Biochemist: The target is a 4Fe-4S ferredoxin-type domain-containing protein, with this sequence: MGAYGLLIDYEFCTGCQSCEVACKEEHRIPVGQWGIHLLDDGPWECSDGKFNWNKIPVPTRLCDLCAERTAKGKQPSCVHHCLAGVMQYGPVEELARELAEKPNQVLFAPKPYRY

The starting minibinder is: GPPPPITIEIFLNERSEELFLEFLRDLRRELREQRPPGEPPPPQIIQYYPDLEPSEEEVEELAEQLREGLRAYISEEAVRRLIRRFRRMLRAAR

In silico complex, binder last:
């Protein structure tokens, strides 16, 4: 049995915050906290003269990969509501293979206590 | 074949979360700035241990693992800076 995770294609993330809101509603997370939170990745000037400024949805300590939803065969709420479609949920082994296929992706593997 | 992903294992709680976000920004900056133009950063897998506290043995084991993974991609000076911050982050979880 393999661990599950979230693959984030942050090249195309718009920073719309739908994932943050959906997660808060699903898990009734209090004001000022997040189950998944947008990280400002920049801005900074890279050595090649280009600027890096991405928004990266980062699961926090409160993320359980939407265990209740996924046990019913549904996608995590953040994945379901991602307007840009940049989030994937699945087995880490499968996501890691996709991680190698294109740049500007990151794989998060929260380790839930109860699995 | 393609290079293996860099695996980063962290202990995440209320005390360490801000340092984790800070570390992640630093890691991503170093990986982007140190690589030749047009080359993507190496793939990253970030494994969480929520609400657990690392032993000192675990801190050193994970730091050495990360050092080995970063060595191929960034300067030794950058590796030392990142590893110092990484240890600080892990210890803050205690």
């Amino acid at each position: 049995m393999g661990a599950y995770g979230l693959l984030i294609d942050y090249e195309f993330c718009t920073g719309c915050q739908s994932c943050e809101v959906a997660c808060k509603e699903e898990h009734r997370i209090p004001v000022g906290q997040w189950g998944i939170h947008l990280l400002d990745d920049g801005p900074w000037e890279c050595s090649d003269g280009k600027f890096n400024w991405n928004k990266i949805p980062v699961p926090t300590r409160l993320c359980d990969l939407c265990a209740e939803r996924t046990a019913k065969g549904k996608q995590p709420s953040c994945v379901h509501h991602c307007l840009a479609g940049v989030m994937q949920y699945g087995p880490v082994e499968e996501l890691a293979r996709e991680l190698a296929e294109k740049p500007n992706q990151v794989l998060f593997a929260p380790k839930p206590y109860r699995y | 074949g393609p290079p293996p992903p860099i695996t980063i294992e962290i202990f995440l709680n209320e005390r360490s979360e801000e340092l984790f976000l800070e570390f992640l920004r630093d890691l991503r900056r170093e990986l982007r700035e140190q690589r030749p133009p047009g080359e993507p950063p190496p793939p990253q897998i970030i494994q969480y241990y929520p609400d657990l506290e690392p032993s000192e043995e675990e801190v050193e084991e994970l730091a050495e693992q990360l050092r080995e993974g970063l060595r191929a991609y960034i300067s030794e000076e950058a590796v030392r800076r990142l590893i110092r911050r990484f240890r600080r982050m892990l210890r803050a979880a205690r």

Structural biologist: None of these binders has been made or tested, so every structure and binding effect is a prediction.

Biochemist: What happens with L21F/L52F, in the binder's first helix and a later loop?

Structural biologist: Computed binding goes up. Binder L21 lies against target L39 and V58, and the larger phenylalanine also reaches H37 and T60, plausibly filling out this partly hydrophobic patch. Position 52 trades target Y113 for R114. Either edit could be responsible, and both go into the incumbent, the best design so far.

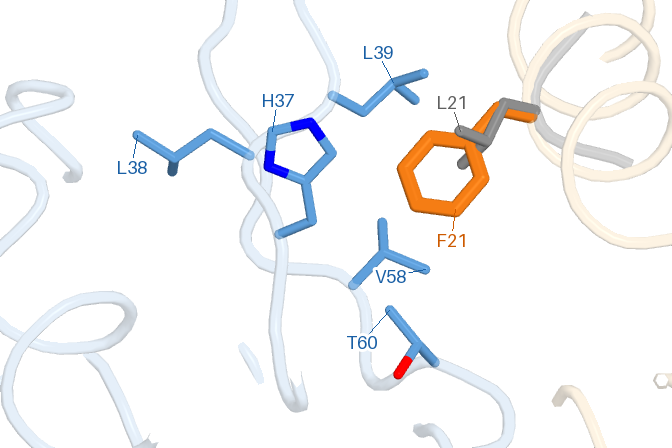
L21F is shown near target H37, L39, V58 and T60, with the old side chain gray, the new one orange and target residues blue. The close-ups each come from a single predicted structure, whose polar contacts are dashed; the text goes by what most predictions agree on, which may be fewer bonds.

Biochemist: What about Y48M, in the binder's second strand?

Structural biologist: Computed binding holds level, so Y48 stays. Methionine gives up the tyrosine's hydrogen bond to the backbone of target P59, but still touches P59, F108 and P110 and pairs with the A109 backbone. The hydroxyl appears dispensable.

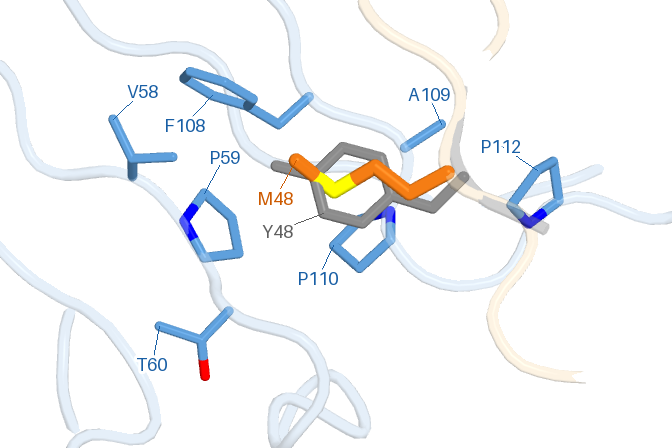
Y48M is shown with target P59, F108, A109 and P110.

Biochemist: How does R32S fare, in the first helix?

Structural biologist: It outperforms the incumbent in silico and replaces it. Arginine contacts target W44 and C46 and forms a salt bridge with D48. Serine keeps W44 and hydrogen-bonds to N52, while binder E33 and R35 gain backbone hydrogen bonds with target S47. The smaller side chain may let the end of the helix settle against that target loop.

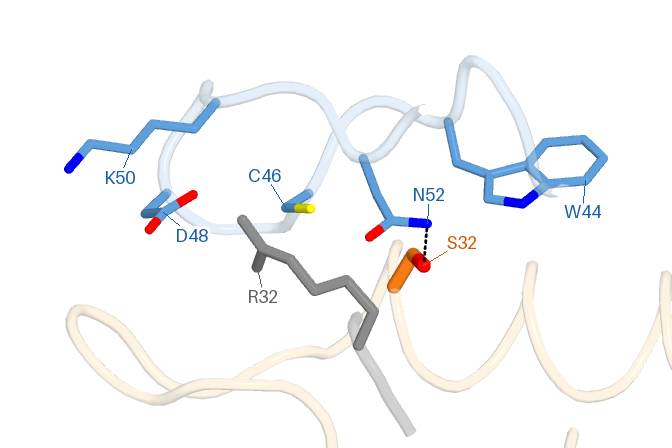
R32S is shown with target W44, C46, D48 and N52.

Biochemist: Does Q47E, in the second strand, make a difference?

Structural biologist: Computed binding is essentially unchanged, and Q47 stays. Glutamine only grazes target A109 and P112, and glutamate only A109, so the added charge seems to have little to act on.

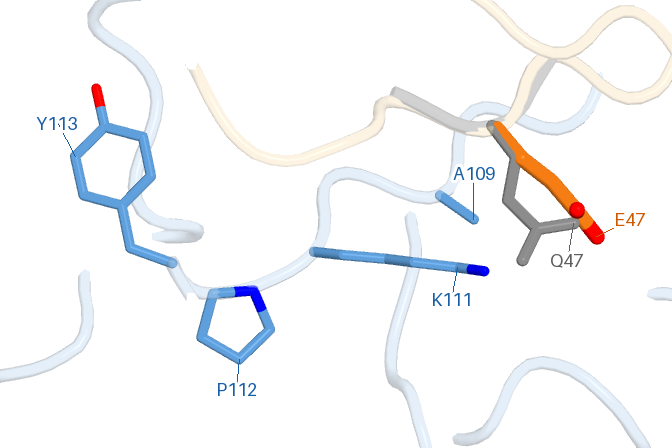
Q47E is shown near target A109 and P112.

Biochemist: And Y49W, in the loop just past that strand?

Structural biologist: It ties in silico and is set aside. Tyrosine rests on target R114, and tryptophan spreads onto K111 and Y113 too. However, neighboring binder Y48 loses its contacts with target P59 and F108, so gains and losses may cancel.

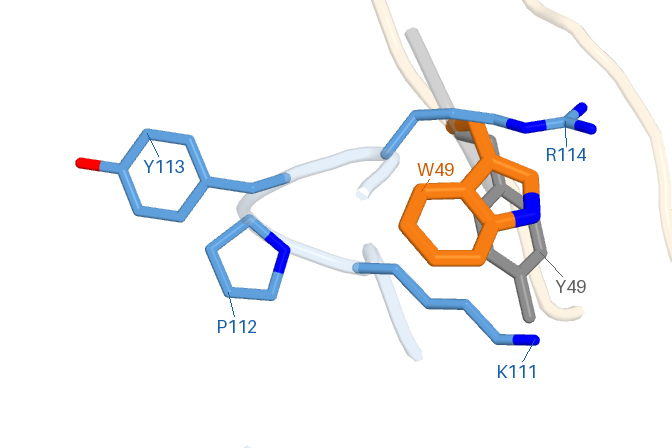
Y49W is shown with target K111, Y113 and R114.

Biochemist: What comes of F20E/R29I, both in the first helix?

Structural biologist: Computed binding falls sharply, and the pair is dropped. Binder F20 leans on target V58, whereas glutamate finds no steady partner. Position 29 touches target W44 as either arginine or isoleucine. Binder E17, S32 and E33 also lose hydrogen bonds to the target. A charge beside a hydrophobic patch could be costly, as could a β-branched residue in a helix, but this step cannot separate them.

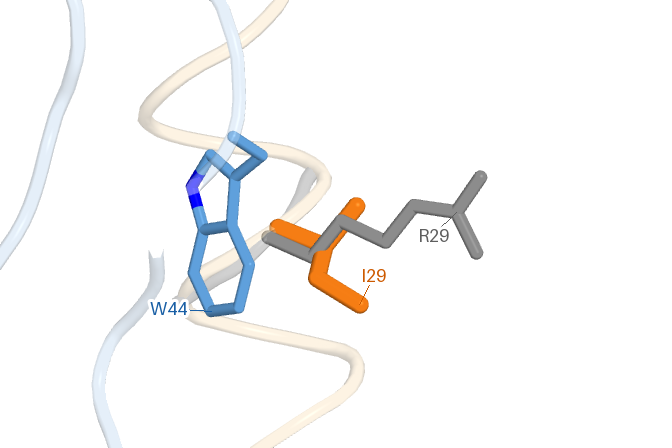
R29I is shown beside target W44.

Biochemist: In the same helix, how does E17K/R28K do?

Structural biologist: It underperforms badly in silico and is discarded. In the incumbent, binder E17 forms a salt bridge with target R61 and hydrogen-bonds to its backbone. Binder R28 bridges to target D41, hydrogen-bonds to Y10 and lies against I56. The variant cannot be placed reliably, so its contacts are unknown. Lysine at 17 might repel R61, and at 28 it lacks arginine's broad hydrogen-bonding group; either could matter.

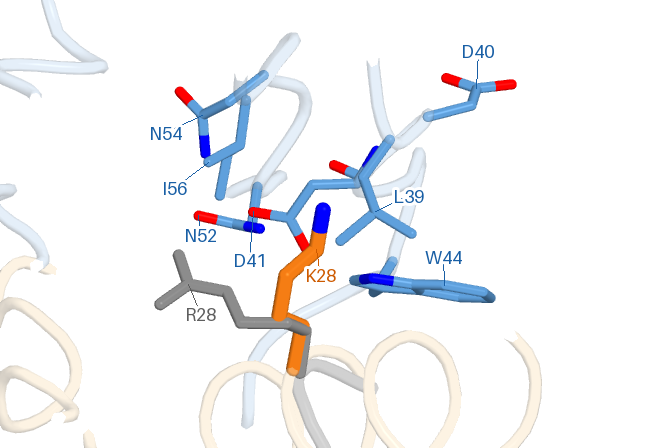
R28K is shown near target D41 and I56, with the variant laid onto the earlier design's pose.

Biochemist: What does Q44V do in the second strand?

Structural biologist: It leaves computed binding about where it was, so Q44 remains. Both residues pair with target L107 through the backbone, which needs no particular side chain. Binder S32 loses its hydrogen bond to target N52 at no evident cost, suggesting that bond is not essential.

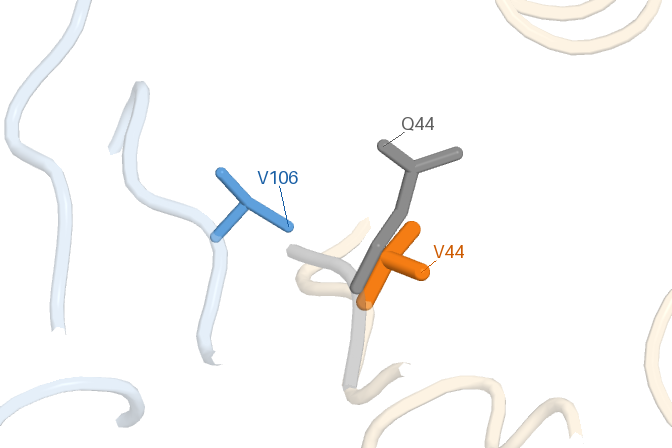
Q44V is shown beside target V106.

Biochemist: How about F11W, in a loop before the first helix?

Structural biologist: There is no appreciable change in silico, and F11 stays. Neither ring makes lasting contact with the target, which probably explains the indifference.

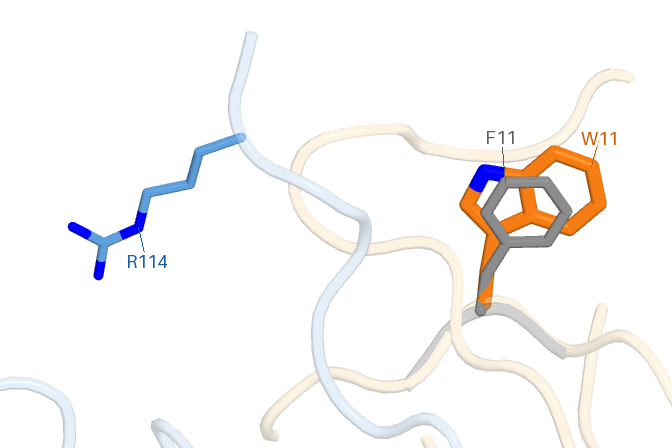
F11W is shown with target R114.

Biochemist: And next door, L12Y?

Structural biologist: Computed binding goes down, so leucine is retained. Binder L12 sits against target T60 and R61. Tyrosine leaves T60 and hydrogen-bonds to the R61 backbone, while binder E17 loses both its own bond to that backbone and its T60 contact. The bulkier ring seems to displace a useful interaction.

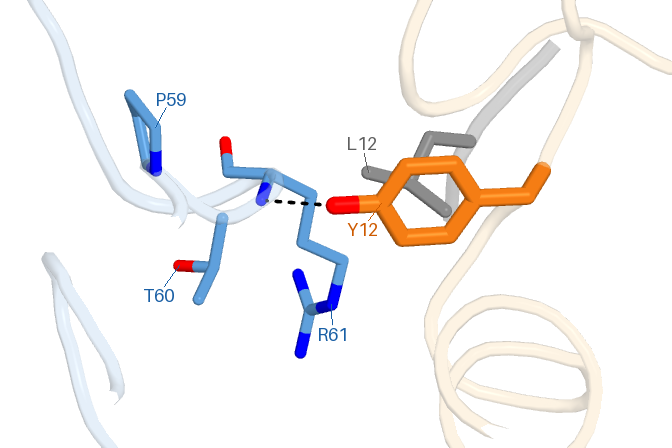
L12Y is shown with target T60 and R61.

Biochemist: What is the result of E17R/I46F, one in the helix and one in the strand?

Structural biologist: The pair underperforms the incumbent by a wide margin in silico and is rejected. Arginine at 17 loses the salt bridge and hydrogen bond to target R61, merely brushing G32, W34, H37 and T60. Phenylalanine at 46 preserves the backbone pairing with target L107 and A109, keeps F108 and adds V106. The charge reversal is the likelier cause, though it isn't isolated.

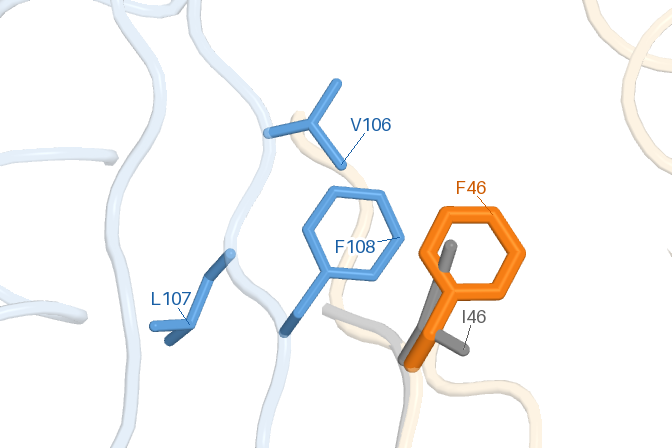
I46F is shown with target V106, L107 and F108.

Biochemist: Where does R28H/R35Y land, with 35 in the loop after the first helix?

Structural biologist: Below the incumbent in computed binding, so both arginines stay. Histidine at 28 still touches target Y10, D41 and I56, but makes neither the hydrogen bond nor the salt bridge. Binder R35 contacts target C46, bonds to S47 and bridges to D48, and tyrosine holds none of these. Both edits remove a positive charge facing an aspartate, so either could contribute.

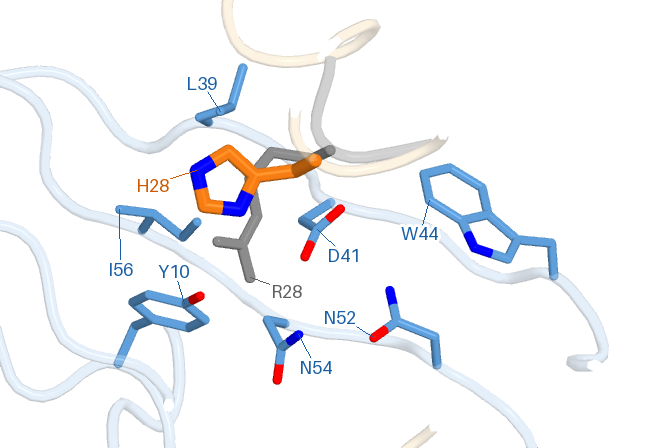
R28H is shown with target Y10, D41 and I56.

Biochemist: What about E17I by itself?

Structural biologist: Computed binding drops steeply, and E17 is kept. Isoleucine still touches target T60 but loses every interaction with R61, having no carboxylate to pair with the arginine or accept a hydrogen bond. This single edit shows that position 17 matters in the predictions, and that a large loss needs no charge reversal.

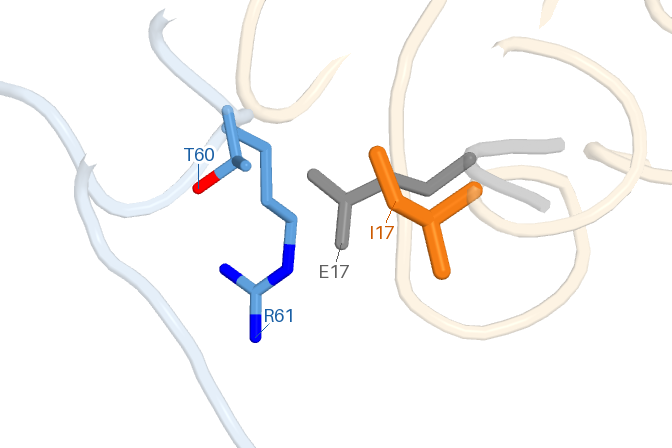
E17I is shown with target T60 and R61.

Biochemist: How does E17D/R35K compare, with both charges conserved?

Structural biologist: It underperforms in silico, though less severely than the earlier variants at 17, and is not adopted. Aspartate keeps the salt bridge with target R61 but loses the backbone hydrogen bond and the T60 contact, presumably because it is shorter. Lysine at 35 keeps target C46 and S47 but not the D48 bridge. Charge alone seems insufficient at one or both positions.

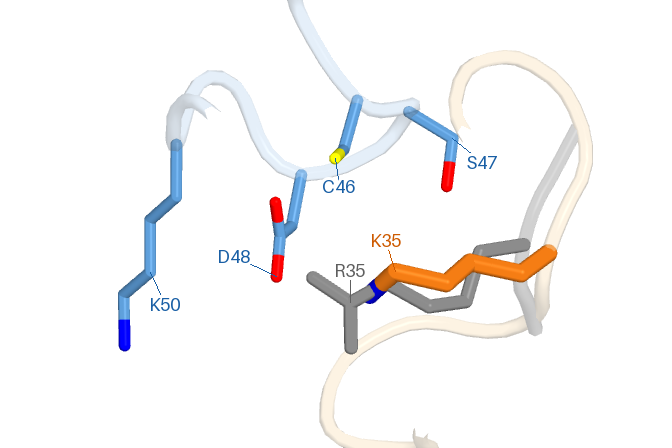
R35K is shown with target C46, S47 and D48.

Biochemist: And L24Y, midway along the first helix?

Structural biologist: Computed binding rises, making this the new incumbent. Leucine touches target L39 and V58, and tyrosine only L39. Binder F20 also leaves V58, while binder P5 picks up target L99. The ring may cover L39 better, but the contacts don't clearly explain the gain.

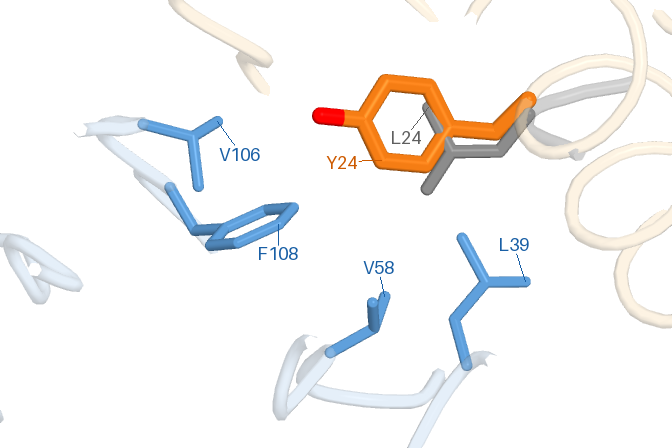
L24Y is shown with target L39 and V58.

Biochemist: What follows from E14D, in the loop leading into that helix?

Structural biologist: It performs about the same in silico, so E14 stays. Both acids rest against target R61 without a salt bridge, and this looser contact apparently tolerates a shorter side chain.

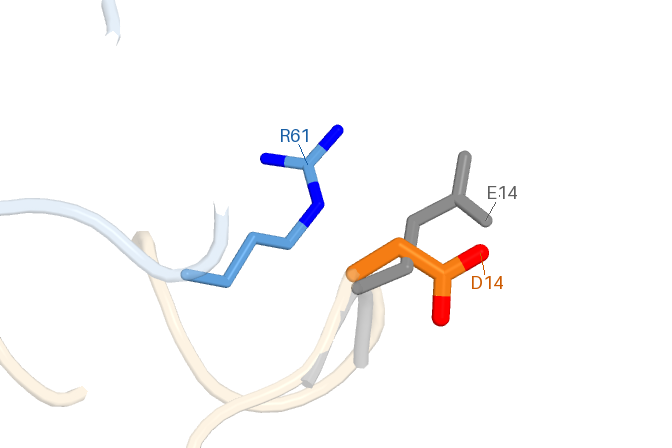
E14D is shown beside target R61.

Biochemist: What does P37Y do, in the loop between the helix and the second strand?

Structural biologist: Computed binding shows no real change, and the edit is left out. Proline only skims target S47 and D48. Tyrosine lies against C46, K50, F51 and N52 and makes a backbone hydrogen bond with D48. Meanwhile binder R35 loses its C46 contact and its D48 salt bridge, which may offset those additions.

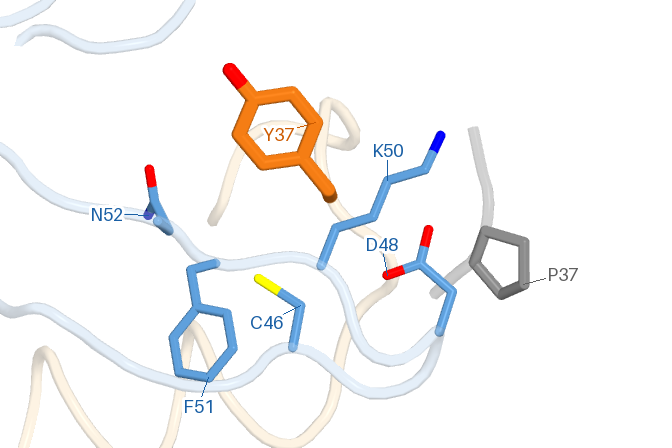
P37Y is shown with target C46, D48, K50, F51 and N52, with the old binder laid onto the new pose.

Biochemist: Which design comes out best overall?

Structural biologist: The one carrying L21F/L24Y/R32S/L52F. It far outperforms the start in silico, and its interface is predicted with confidence, although F52 has no steady target contact there. Its sequence is: GPPPPITIEIFLNERSEELFFEFYRDLRRELSEQRPPGEPPPPQIIQYYPDFEPSEEEVEELAEQLREGLRAYISEEAVRRLIRRFRRMLRAAR

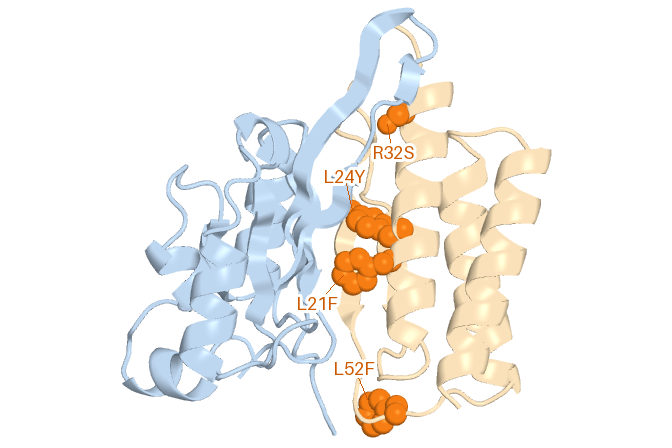
The final complex has the target in pale blue, the binder in pale orange and the side chains that differ from the start as orange spheres.

Biochemist: So what does this target want from a binder?

Structural biologist: The predictions favor a helix with matched charges flanking an aromatic middle. The clearest preference is glutamate at binder position 17, reaching both the side chain and backbone of target R61, with leucine at 12 alongside. Arginines at 28 and 35 face target D41 and D48, though the evidence for them comes only from paired edits. In between, the best design has tyrosine at 24 on target L39 and phenylalanine at 21 on H37, V58 and T60, the latter introduced together with L52F. A small serine suits position 32, beside target W44 and N52.

The binder's second strand adds backbone pairing with target L107 and A109 through positions 44, 46 and 48, with hydrophobic side chains at 45, 46 and 48 covering target L99, L107, F108 and P59. The edits tried at binder positions 11, 14, 37, 44, 47, 48 and 49 make little computed difference, even where they add contacts.

The predictions argue against removing or reversing the charge at 17, putting tyrosine at 12, combining F20E with R29I, or assuming that a residue of like charge will keep the same interactions.